Interviewer: The target is a TonB family protein from Novosphingobium, possibly a single domain of it: MERRFSLAISLMALLVSLPVQADPAATHDNAIVVVSPSLEAWSAQLFKDLDSKLQYPPSLAGMPLHTGVVAVKFNCSDSGAPAGIELQKSSGHRDLDFATMRAVKRISTLHPLPRGLTDDQKYIVRVLFSDTPEDMRAQGEKMRSEAARSNAWFTKGGNVAALEIVPLGG

The starting design is a nanobody: QVQLQESGGGLVQAGGSLRLSCAASGTTFPLGVMGWYRQAPGKERELVAGIYGTIYIYYADSVKSRFTISRDNAKNTVYLQMNSLKPEDTAVYYCAAAASSRPDKTYWGQGTQVTVSS

Co-folded model of the target and the binder:
Amino acid sequence: MERRFSLAISLMALLVSLPVQADPAATHDNAIVVVSPSLEAWSAQLFKDLDSKLQYPPSLAGMPLHTGVVAVKFNCSDSGAPAGIELQKSSGHRDLDFATMRAVKRISTLHPLPRGLTDDQKYIVRVLFSDTPEDMRAQGEKMRSEAARSNAWFTKGGNVAALEIVPLGG
Amino acid sequence: QVQLQESGGGLVQAGGSLRLSCAASGTTFPLGVMGWYRQAPGKERELVAGIYGTIYIYYADSVKSRFTISRDNAKNTVYLQMNSLKPEDTAVYYCAAAASSRPDKTYWGQGTQVTVSS
Repeated sequence: MERRFSLAISLMALLVSLPVQADPAATHDNAIVVVSPSLEAWSAQLFKDLDSKLQYPPSLAGMPLHTGVVAVKFNCSDSGAPAGIELQKSSGHRDLDFATMRAVKRISTLHPLPRGLTDDQKYIVRVLFSDTPEDMRAQGEKMRSEAARSNAWFTKGGNVAALEIVPLGG
Repeated sequence: QVQLQESGGGLVQAGGSLRLSCAASGTTFPLGVMGWYRQAPGKERELVAGIYGTIYIYYADSVKSRFTISRDNAKNTVYLQMNSLKPEDTAVYYCAAAASSRPDKTYWGQGTQVTVSS
């Protein structure tokens, strides 16, 4: 019996300002430079952290095993922890929704943010819970594709993982 | 090392009630789902009810509306209130539990006999 989940993260962003803590030499009194990660590297680390916190809700034999997609919206707090965490779209199953909300709340830090994103930026992560490898692949690809299209305003020529960044005003 | 201890079984007349309890011990991790199975003589063990946290409850159709599962997280204990008992509810009732951190493992109690006389 295989219980799997696939991460496809979409960011819904309402950027209040275009944030770049990309002032690499602003606080330099020896050769120390603060380097913002690329969106790709940042997303990969976020997915790794979130994956370590996600757990498929356990079931007993004879109970339904629920499947579906949960969407959770959040932003980055001043400390780097996720904040403003809310259920953007329910899977239709309270156990899946709860497991996803719990995992997002336990993300250790979003800092340092990639160039072009600020603490005002909002993110939507979508988590697929599925019990078949075929469904994991098919829906996972769809979710990643949708996130990439949603993020095109931000990346403009880069491949962004399944992380959606919603444009200002859009 | 996880141990589940059932109590509350016995003999009762049809139409009567019983309350089963199952206390979990020996765990350092949450038992996210707990539930009750039953096995009548000559039959396969079947799920009666399950509870995930305090947010999702499942009942077998045969016991829906008559049985109520509940949970006391502070005592690490699950309960099964069985009302309007029928002779066909006669079985050994087993407590079961599982954890997200141990997805391939089901923990079992030793069972408690429930006998419903007609």

How does it sit?

Designer: Numbering each chain sequentially, it covers a target loop running from Gln55 to His66 and a neighbouring helix. The binder's Val33, Tyr37 and Ala96 gather around target Leu60, and Tyr37 hydrogen-bonds to the backbone of target Ala61. Binder Leu47, Tyr56 and Tyr58 surround target Met63. In CDR2, Tyr52 meets the target's Pro57, Pro58 and Asp95, while Ile55 rests against Arg94 and Phe98 on the helix. In CDR3, Ser100 touches target Gln55. All structures and outcomes here are model predictions, so experiments could show something different.

Interviewer: Can I order valine in place of Ile55 and isoleucine in place of Ala98 without worrying about losing binding?

Designer: Yes, predicted binding improves, and this mutant becomes the working design. Val55 keeps the contacts with target Arg94 and Phe98. In CDR3, Ala98 only grazes the target loop, whereas Ile98 settles against its Pro58 and Leu60. That hydrophobic fit may outweigh the contacts lost at binder Val33, Ala96 and Ser100, though neither mutation appears alone.

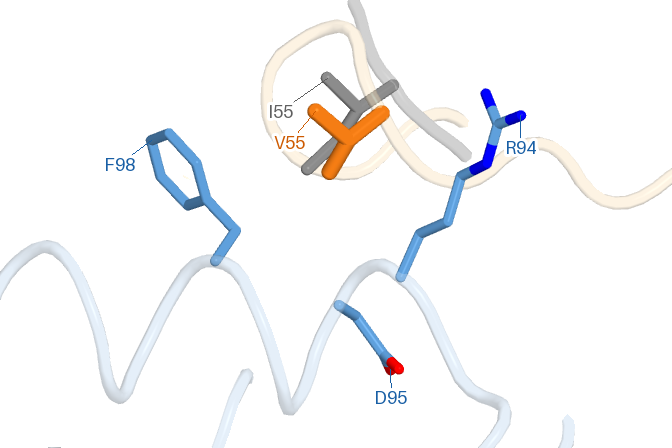
Valine in place of Ile55 near target Arg94, Asp95 and Phe98, with the old side chain gray, the new one orange and target residues blue. Each close-up shows one of several predicted models, with close polar atoms joined by dashes; the description keeps to bonds found in a majority of the models.

Interviewer: Is it an upgrade to put asparagine in place of Tyr52, tryptophan in place of Tyr56 and tyrosine in place of Ser100?

Designer: No, a predicted downgrade. Tyr52 spans the target's Pro57, Pro58, Asp95 and Phe98; Asn52 offers just a hydrogen bond to the Pro58 backbone. Trp56 trades target Asp95 for Pro64. Tyr100 adds contact with target Gln55 and Pro58, apparently too little to compensate.

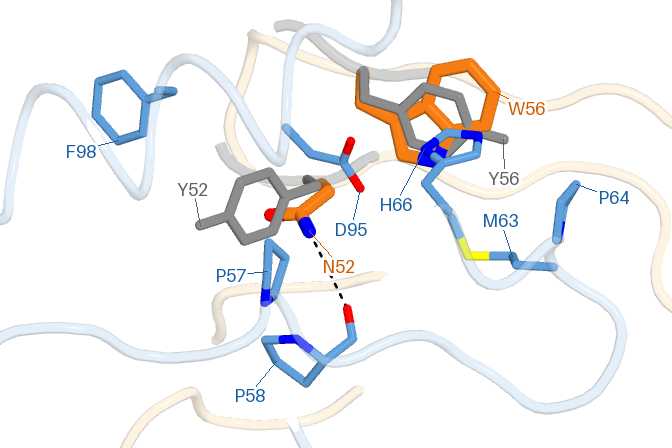
Tryptophan in place of Tyr56 and asparagine in place of Tyr52, near target Pro58, Met63 and Asp95.

Interviewer: Tell me what happens to affinity with tryptophan in place of both Tyr52 and Tyr58, plus tyrosine in place of Ser100.

Designer: Predicted affinity falls sharply. Trp52 loses target Pro58 and Trp58 loses target Met63, although Tyr100 reaches Pro58. The larger rings may fit the loop less well.

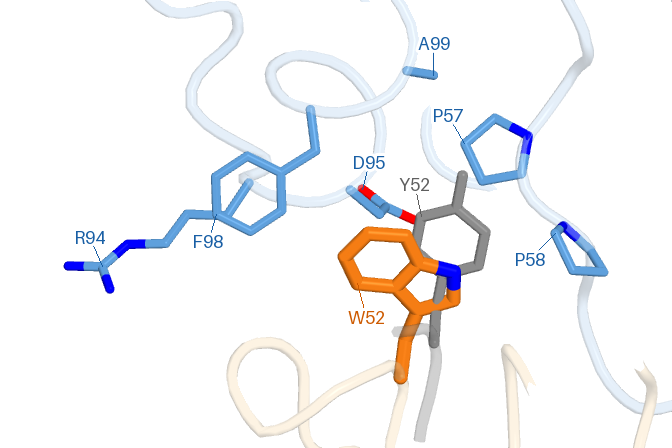
Tryptophan in place of Tyr52, near target Pro57, Pro58, Asp95 and Phe98.

Interviewer: With alanine in place of Tyr56 and aspartate in place of Ser100, would binding suffer?

Designer: No, it is expected to hold steady, and the working design stays. Ala56 gives up the target's Met63, His66 and Asp95, but its backbone hydrogen-bonds to Arg94, and binder Ile57 picks up Met63 and Asp95. Asp100 forms a salt bridge with target Arg102. Gains and losses may cancel.

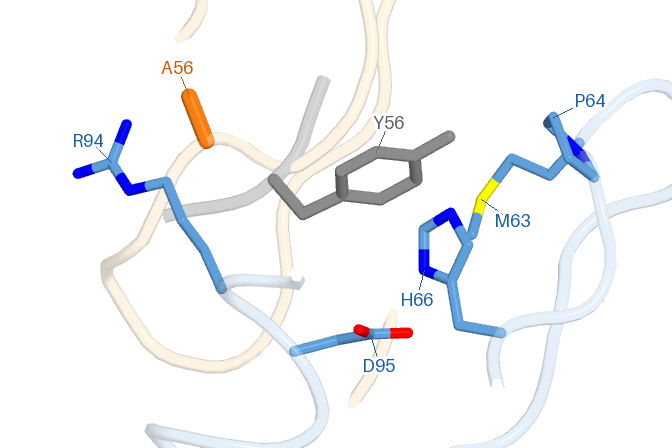
Alanine in place of Tyr56, near target Met63, His66, Arg94 and Asp95.

Interviewer: Can I safely order lysine in place of Tyr52 and glutamine in place of Tyr58?

Designer: No, predicted binding drops steeply. Lys52 abandons the tyrosine's partners for target Ser59, Met63 and the Pro64 backbone, and Gln58 loses Pro64. Binder Val55 and Tyr56 also lose helix contacts. Flexible polar chains seem poor substitutes for rings against this proline-rich loop.

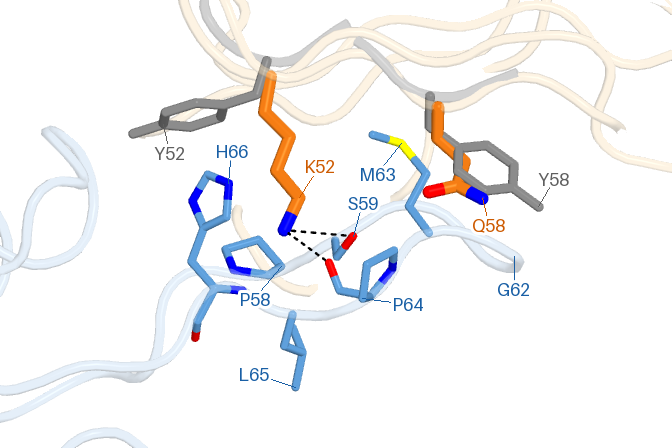
Lysine in place of Tyr52 and glutamine in place of Tyr58 near target Ser59, Met63 and Pro64, with the old binder laid onto the new pose.

Interviewer: Is tryptophan in place of Ala96, with methionine in place of Ile98, an upgrade?

Designer: No, a large predicted downgrade, with no reliable docking. Ala96 sits at the edge of target Leu60, and Ile98 covers Leu60 and Pro58. Tryptophan may not fit there, but that is inference.

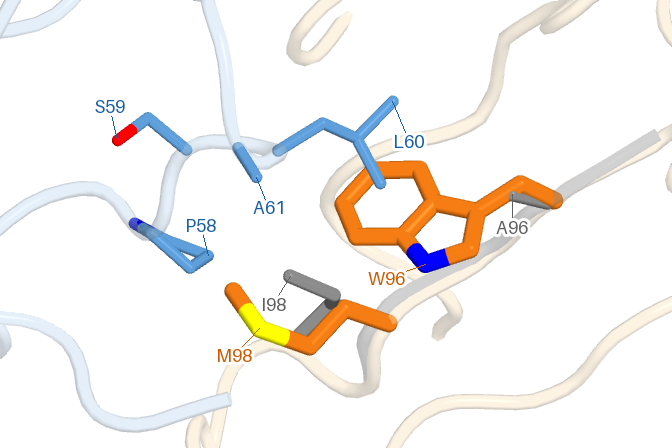
Methionine in place of Ile98 and tryptophan in place of Ala96, laid onto the earlier pose near target Pro58 and Leu60.

Interviewer: What do phenylalanine in place of Tyr56 and leucine in place of Tyr58 do to affinity?

Designer: They lower it greatly in the prediction, and the binder's placement becomes uncertain. Both tyrosines lie against target Met63. Phenylalanine drops a hydroxyl and leucine an entire ring, but no dependable contacts show which matters.

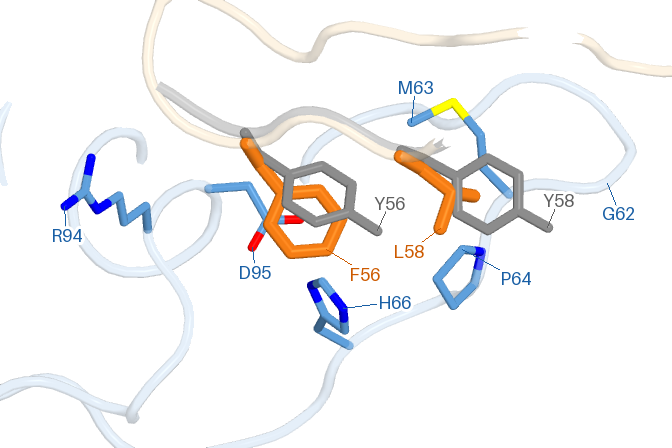
Phenylalanine in place of Tyr56 and leucine in place of Tyr58, laid onto the earlier pose near target Met63, Pro64 and His66.

Interviewer: Would binding suffer with alanine in place of Met34, valine in place of Gly50 and tyrosine in place of Ser101?

Designer: Yes, badly, according to the model. Val50 reaches the target's Leu60 and Met63, which glycine only skims, but binder Tyr58 loses Met63 and Tyr56 loses Asp95. Ala34 remains peripheral, and Tyr101 finds no lasting partner. Valine may crowd the loop, or losing methionine may loosen the nanobody's core.

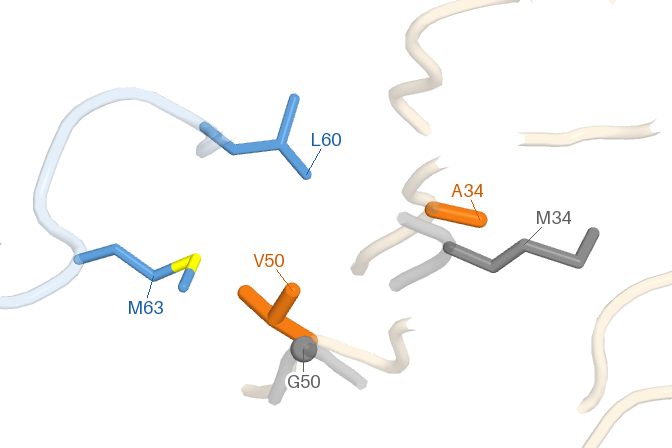
Valine in place of Gly50 and alanine in place of Met34, near target Leu60 and Met63.

Interviewer: Can I order aspartate in place of Gly50 and glutamine in place of Tyr52 without risking binding?

Designer: No, binding likely collapses, and the model finds no convincing arrangement. Aspartate would put a charge beside the target's hydrophobic Leu60 and Met63, while glutamine removes the ring bridging loop and helix. Either could be costly.

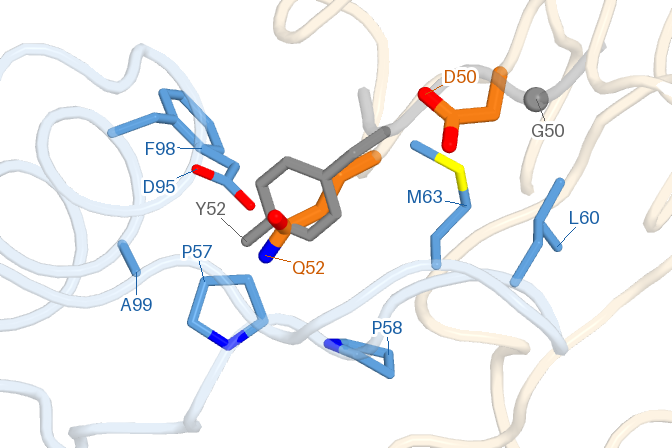
Glutamine in place of Tyr52 and aspartate in place of Gly50, near target Pro58, Leu60, Met63 and Phe98.

Interviewer: Is arginine in place of Tyr58, with threonine in place of Ser101, an upgrade?

Designer: No, a severe predicted downgrade, without a trustworthy complex. Ser101 hardly reaches target Gln55, so I suspect the exchange of Tyr58's ring for a long, charged chain beside the target's nonpolar Met63 and Pro64.

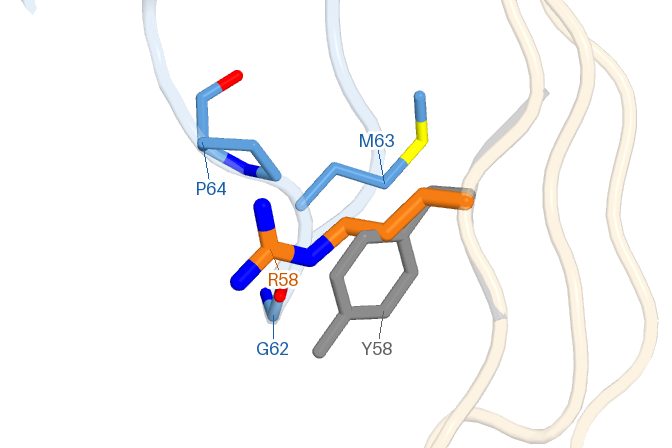
Arginine in place of Tyr58, laid onto the earlier pose near target Gly62, Met63 and Pro64.

Interviewer: Tell me how affinity responds to leucine in place of Val55, glycine in place of Tyr56 and tryptophan in place of Tyr58.

Designer: Computed affinity goes far down. Leu55 loses target Phe98, and Gly56 makes no stable contact. Trp58 retains target Met63 and Pro64, but binder Tyr52 leaves Pro57 and Pro58 for Met63, Pro64 and His66, perhaps filling the space Tyr56 vacates.

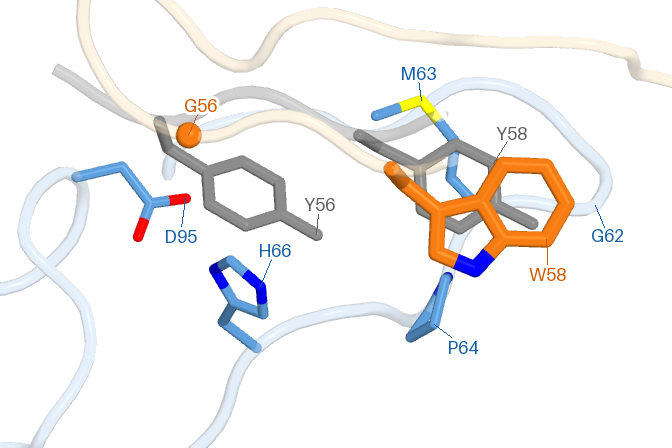
Tryptophan in place of Tyr58 and glycine in place of Tyr56, near target Met63, Pro64 and His66.

Interviewer: With arginine in place of Val33 and methionine in place of Asp104, would binding suffer?

Designer: Yes, heavily in the prediction, which leaves the docking unresolved. Val33, in CDR1, nestles against target Pro58 and Leu60, an unlikely home for a bulky positive charge. Asp104 only brushes target Met1, so it seems the lesser suspect.

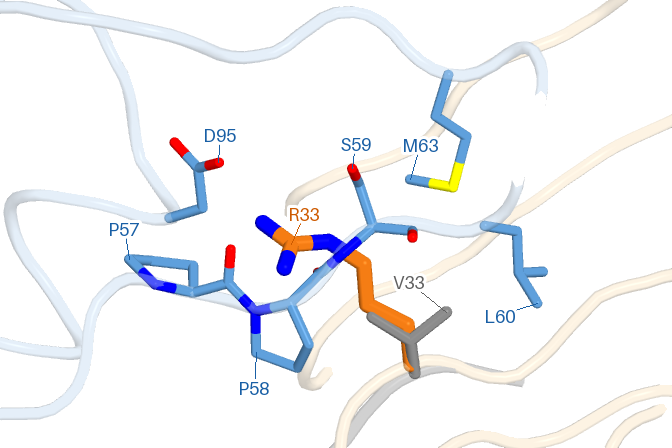
Arginine in place of Val33, laid onto the earlier pose near target Pro58, Leu60 and Met63.

Interviewer: Can I order aspartate in place of Tyr56, with asparagine in place of both Pro103 and Thr106, and keep binding?

Designer: No, binding likely drops. Asp56 keeps target His66 but loses Met63 and sits near Asp95, where like charges may repel. The binder shifts, its Tyr52 leaving target Pro57 and Pro58 and its Val55 leaving Phe98. The CDR3 positions make little contact before or after.

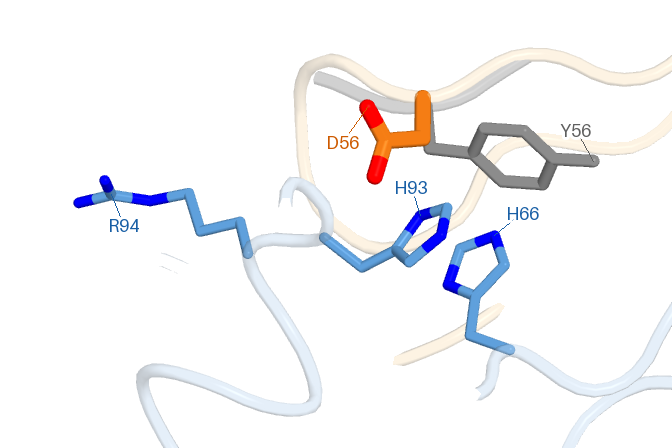
Aspartate in place of Tyr56 near target His66, His93 and Arg94, with the old binder laid onto the new pose.

Interviewer: Is isoleucine in place of Val55, with glutamine in place of Tyr56, an upgrade?

Designer: No, a predicted downgrade. The restored Ile55 keeps target Arg94 and Phe98 and adds a backbone hydrogen bond to Arg94. Gln56 hydrogen-bonds to the target's Asp95 backbone but loses Met63. The new bonds may not repay that lost cover, though the contacts don't settle it.

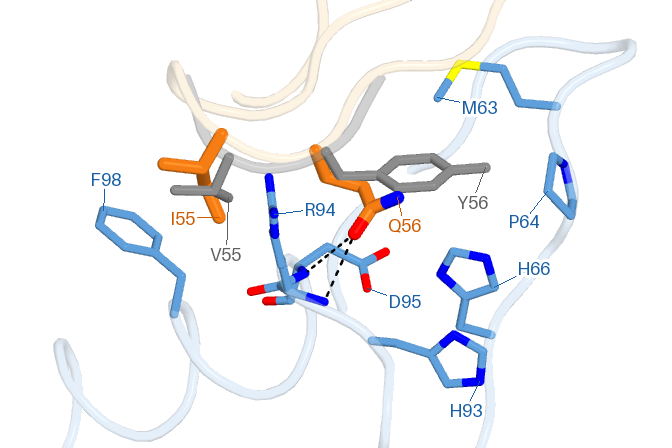
Glutamine in place of Tyr56 and isoleucine in place of Val55, near target Met63, Arg94, Asp95 and Phe98.

Interviewer: What do leucine in place of Ala96 and isoleucine in place of Thr106 do to affinity?

Designer: They cut predicted affinity drastically, and no credible binding mode emerges. Both original residues lie just at the edge of target Leu60. As with tryptophan at 96, the extra bulk may have nowhere to go.

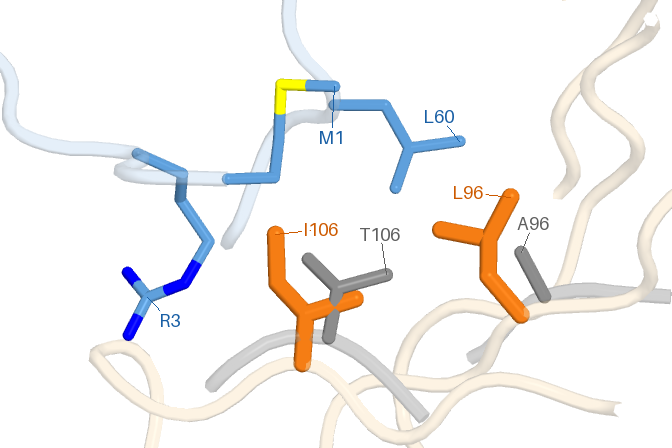
Leucine in place of Ala96 and isoleucine in place of Thr106, with target Met1, Arg3 and Leu60.

Interviewer: Would binding suffer with serine in place of Phe29 and leucine in place of Gly53?

Designer: No, predicted binding actually improves, making this the working design. Gly53 has no consistent partner, whereas Leu53 reaches from CDR2 to target Phe98. That hydrophobic contact is the plausible gain. Position 29 stays off the interface either way, though an indirect effect is possible.

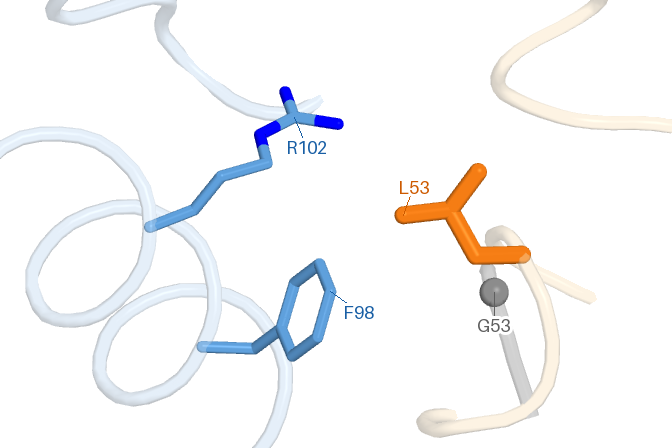
Leucine in place of Gly53, near target Phe98 and Arg102.

Interviewer: Can I order isoleucine in place of Leu53, histidine in place of Tyr58 and glutamate in place of Ser100 without losing binding?

Designer: Yes, binding should improve in the model, and the working design takes all three. Ile53 holds target Phe98, now joined by binder Tyr52. His58 keeps a ring against target Met63 and Pro64. Where serine only grazes target Gln55, Glu100 lies against it, hydrogen-bonds to it through the backbone, and forms a salt bridge with target Arg102. That may help, but no mutation is isolated.

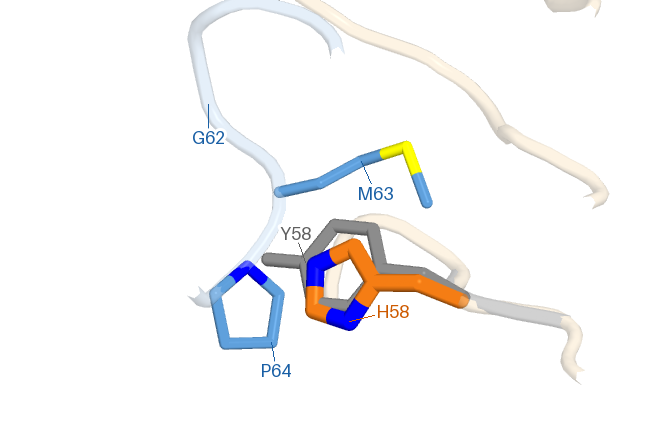
Histidine in place of Tyr58, near target Gly62, Met63 and Pro64.

Interviewer: Is methionine in place of Gly35, with glutamine in place of Tyr56, an upgrade?

Designer: No, a major predicted downgrade, with no well-defined complex. Gly35 borders target Leu60, so methionine may obstruct it. Glutamine also removes the ring that meets target Met63, His66 and Asp95.

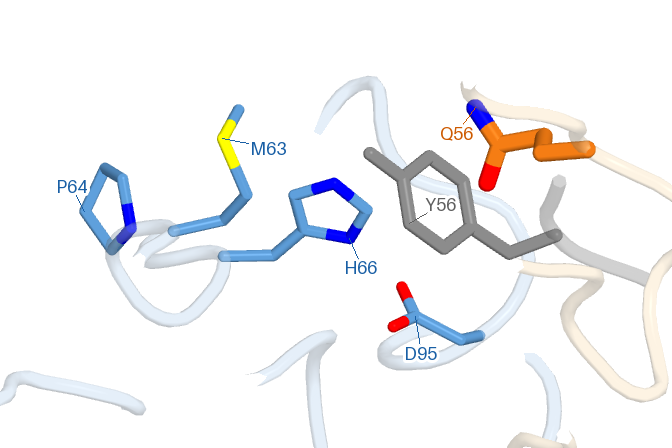
Glutamine in place of Tyr56, near target Met63, His66 and Asp95.

Interviewer: Which design comes out best overall?

Designer: The working design, carrying Ser29, Ile53, Val55, His58, Ile98 and Glu100: QVQLQESGGGLVQAGGSLRLSCAASGTTSPLGVMGWYRQAPGKERELVAGIYITVYIHYADSVKSRFTISRDNAKNTVYLQMNSLKPEDTAVYYCAAIAESRPDKTYWGQGTQVTVSS

It is predicted to bind far better than the starting design, with a confidently modelled interface.

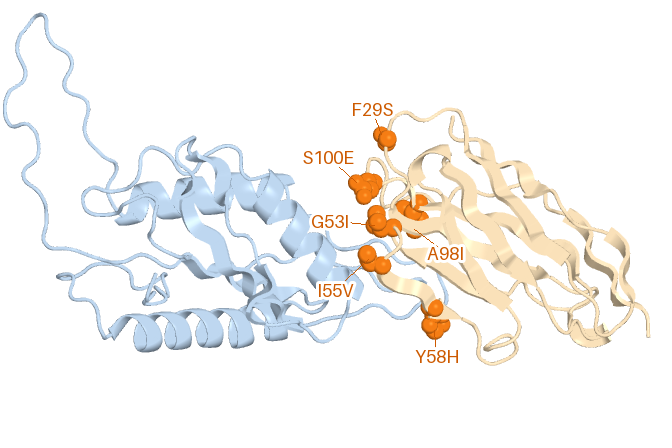
The whole final complex, with the target pale blue, the binder pale orange and side chains that differ from the start as orange spheres.

Interviewer: So what does this target want from a binder?

Designer: The predictions favor close hydrophobic cover of its loop. Binder Val33 and Ile98 meet target Pro58 and Leu60, with framework Tyr37 and Leu47 holding the stretch from Leu60 to Met63. Tyr52 bridges loop and helix, and every mutant replacing it fares worse. Around target Met63, they favor tyrosine at 56 and histidine or tyrosine at 58, although alanine at 56 breaks even alongside Asp100. On the helix, they favor branched hydrophobic residues at 53 and 55 against target Phe98, and an acidic residue at 100 facing target Arg102.

They disfavor bulk at binder positions 35, 50 and 96, charge beside the target's Leu60 or Met63, an acid near its Asp95, and tryptophan at binder 52 or 58. Every mutant combines mutations, so these preferences for individual positions remain inferences.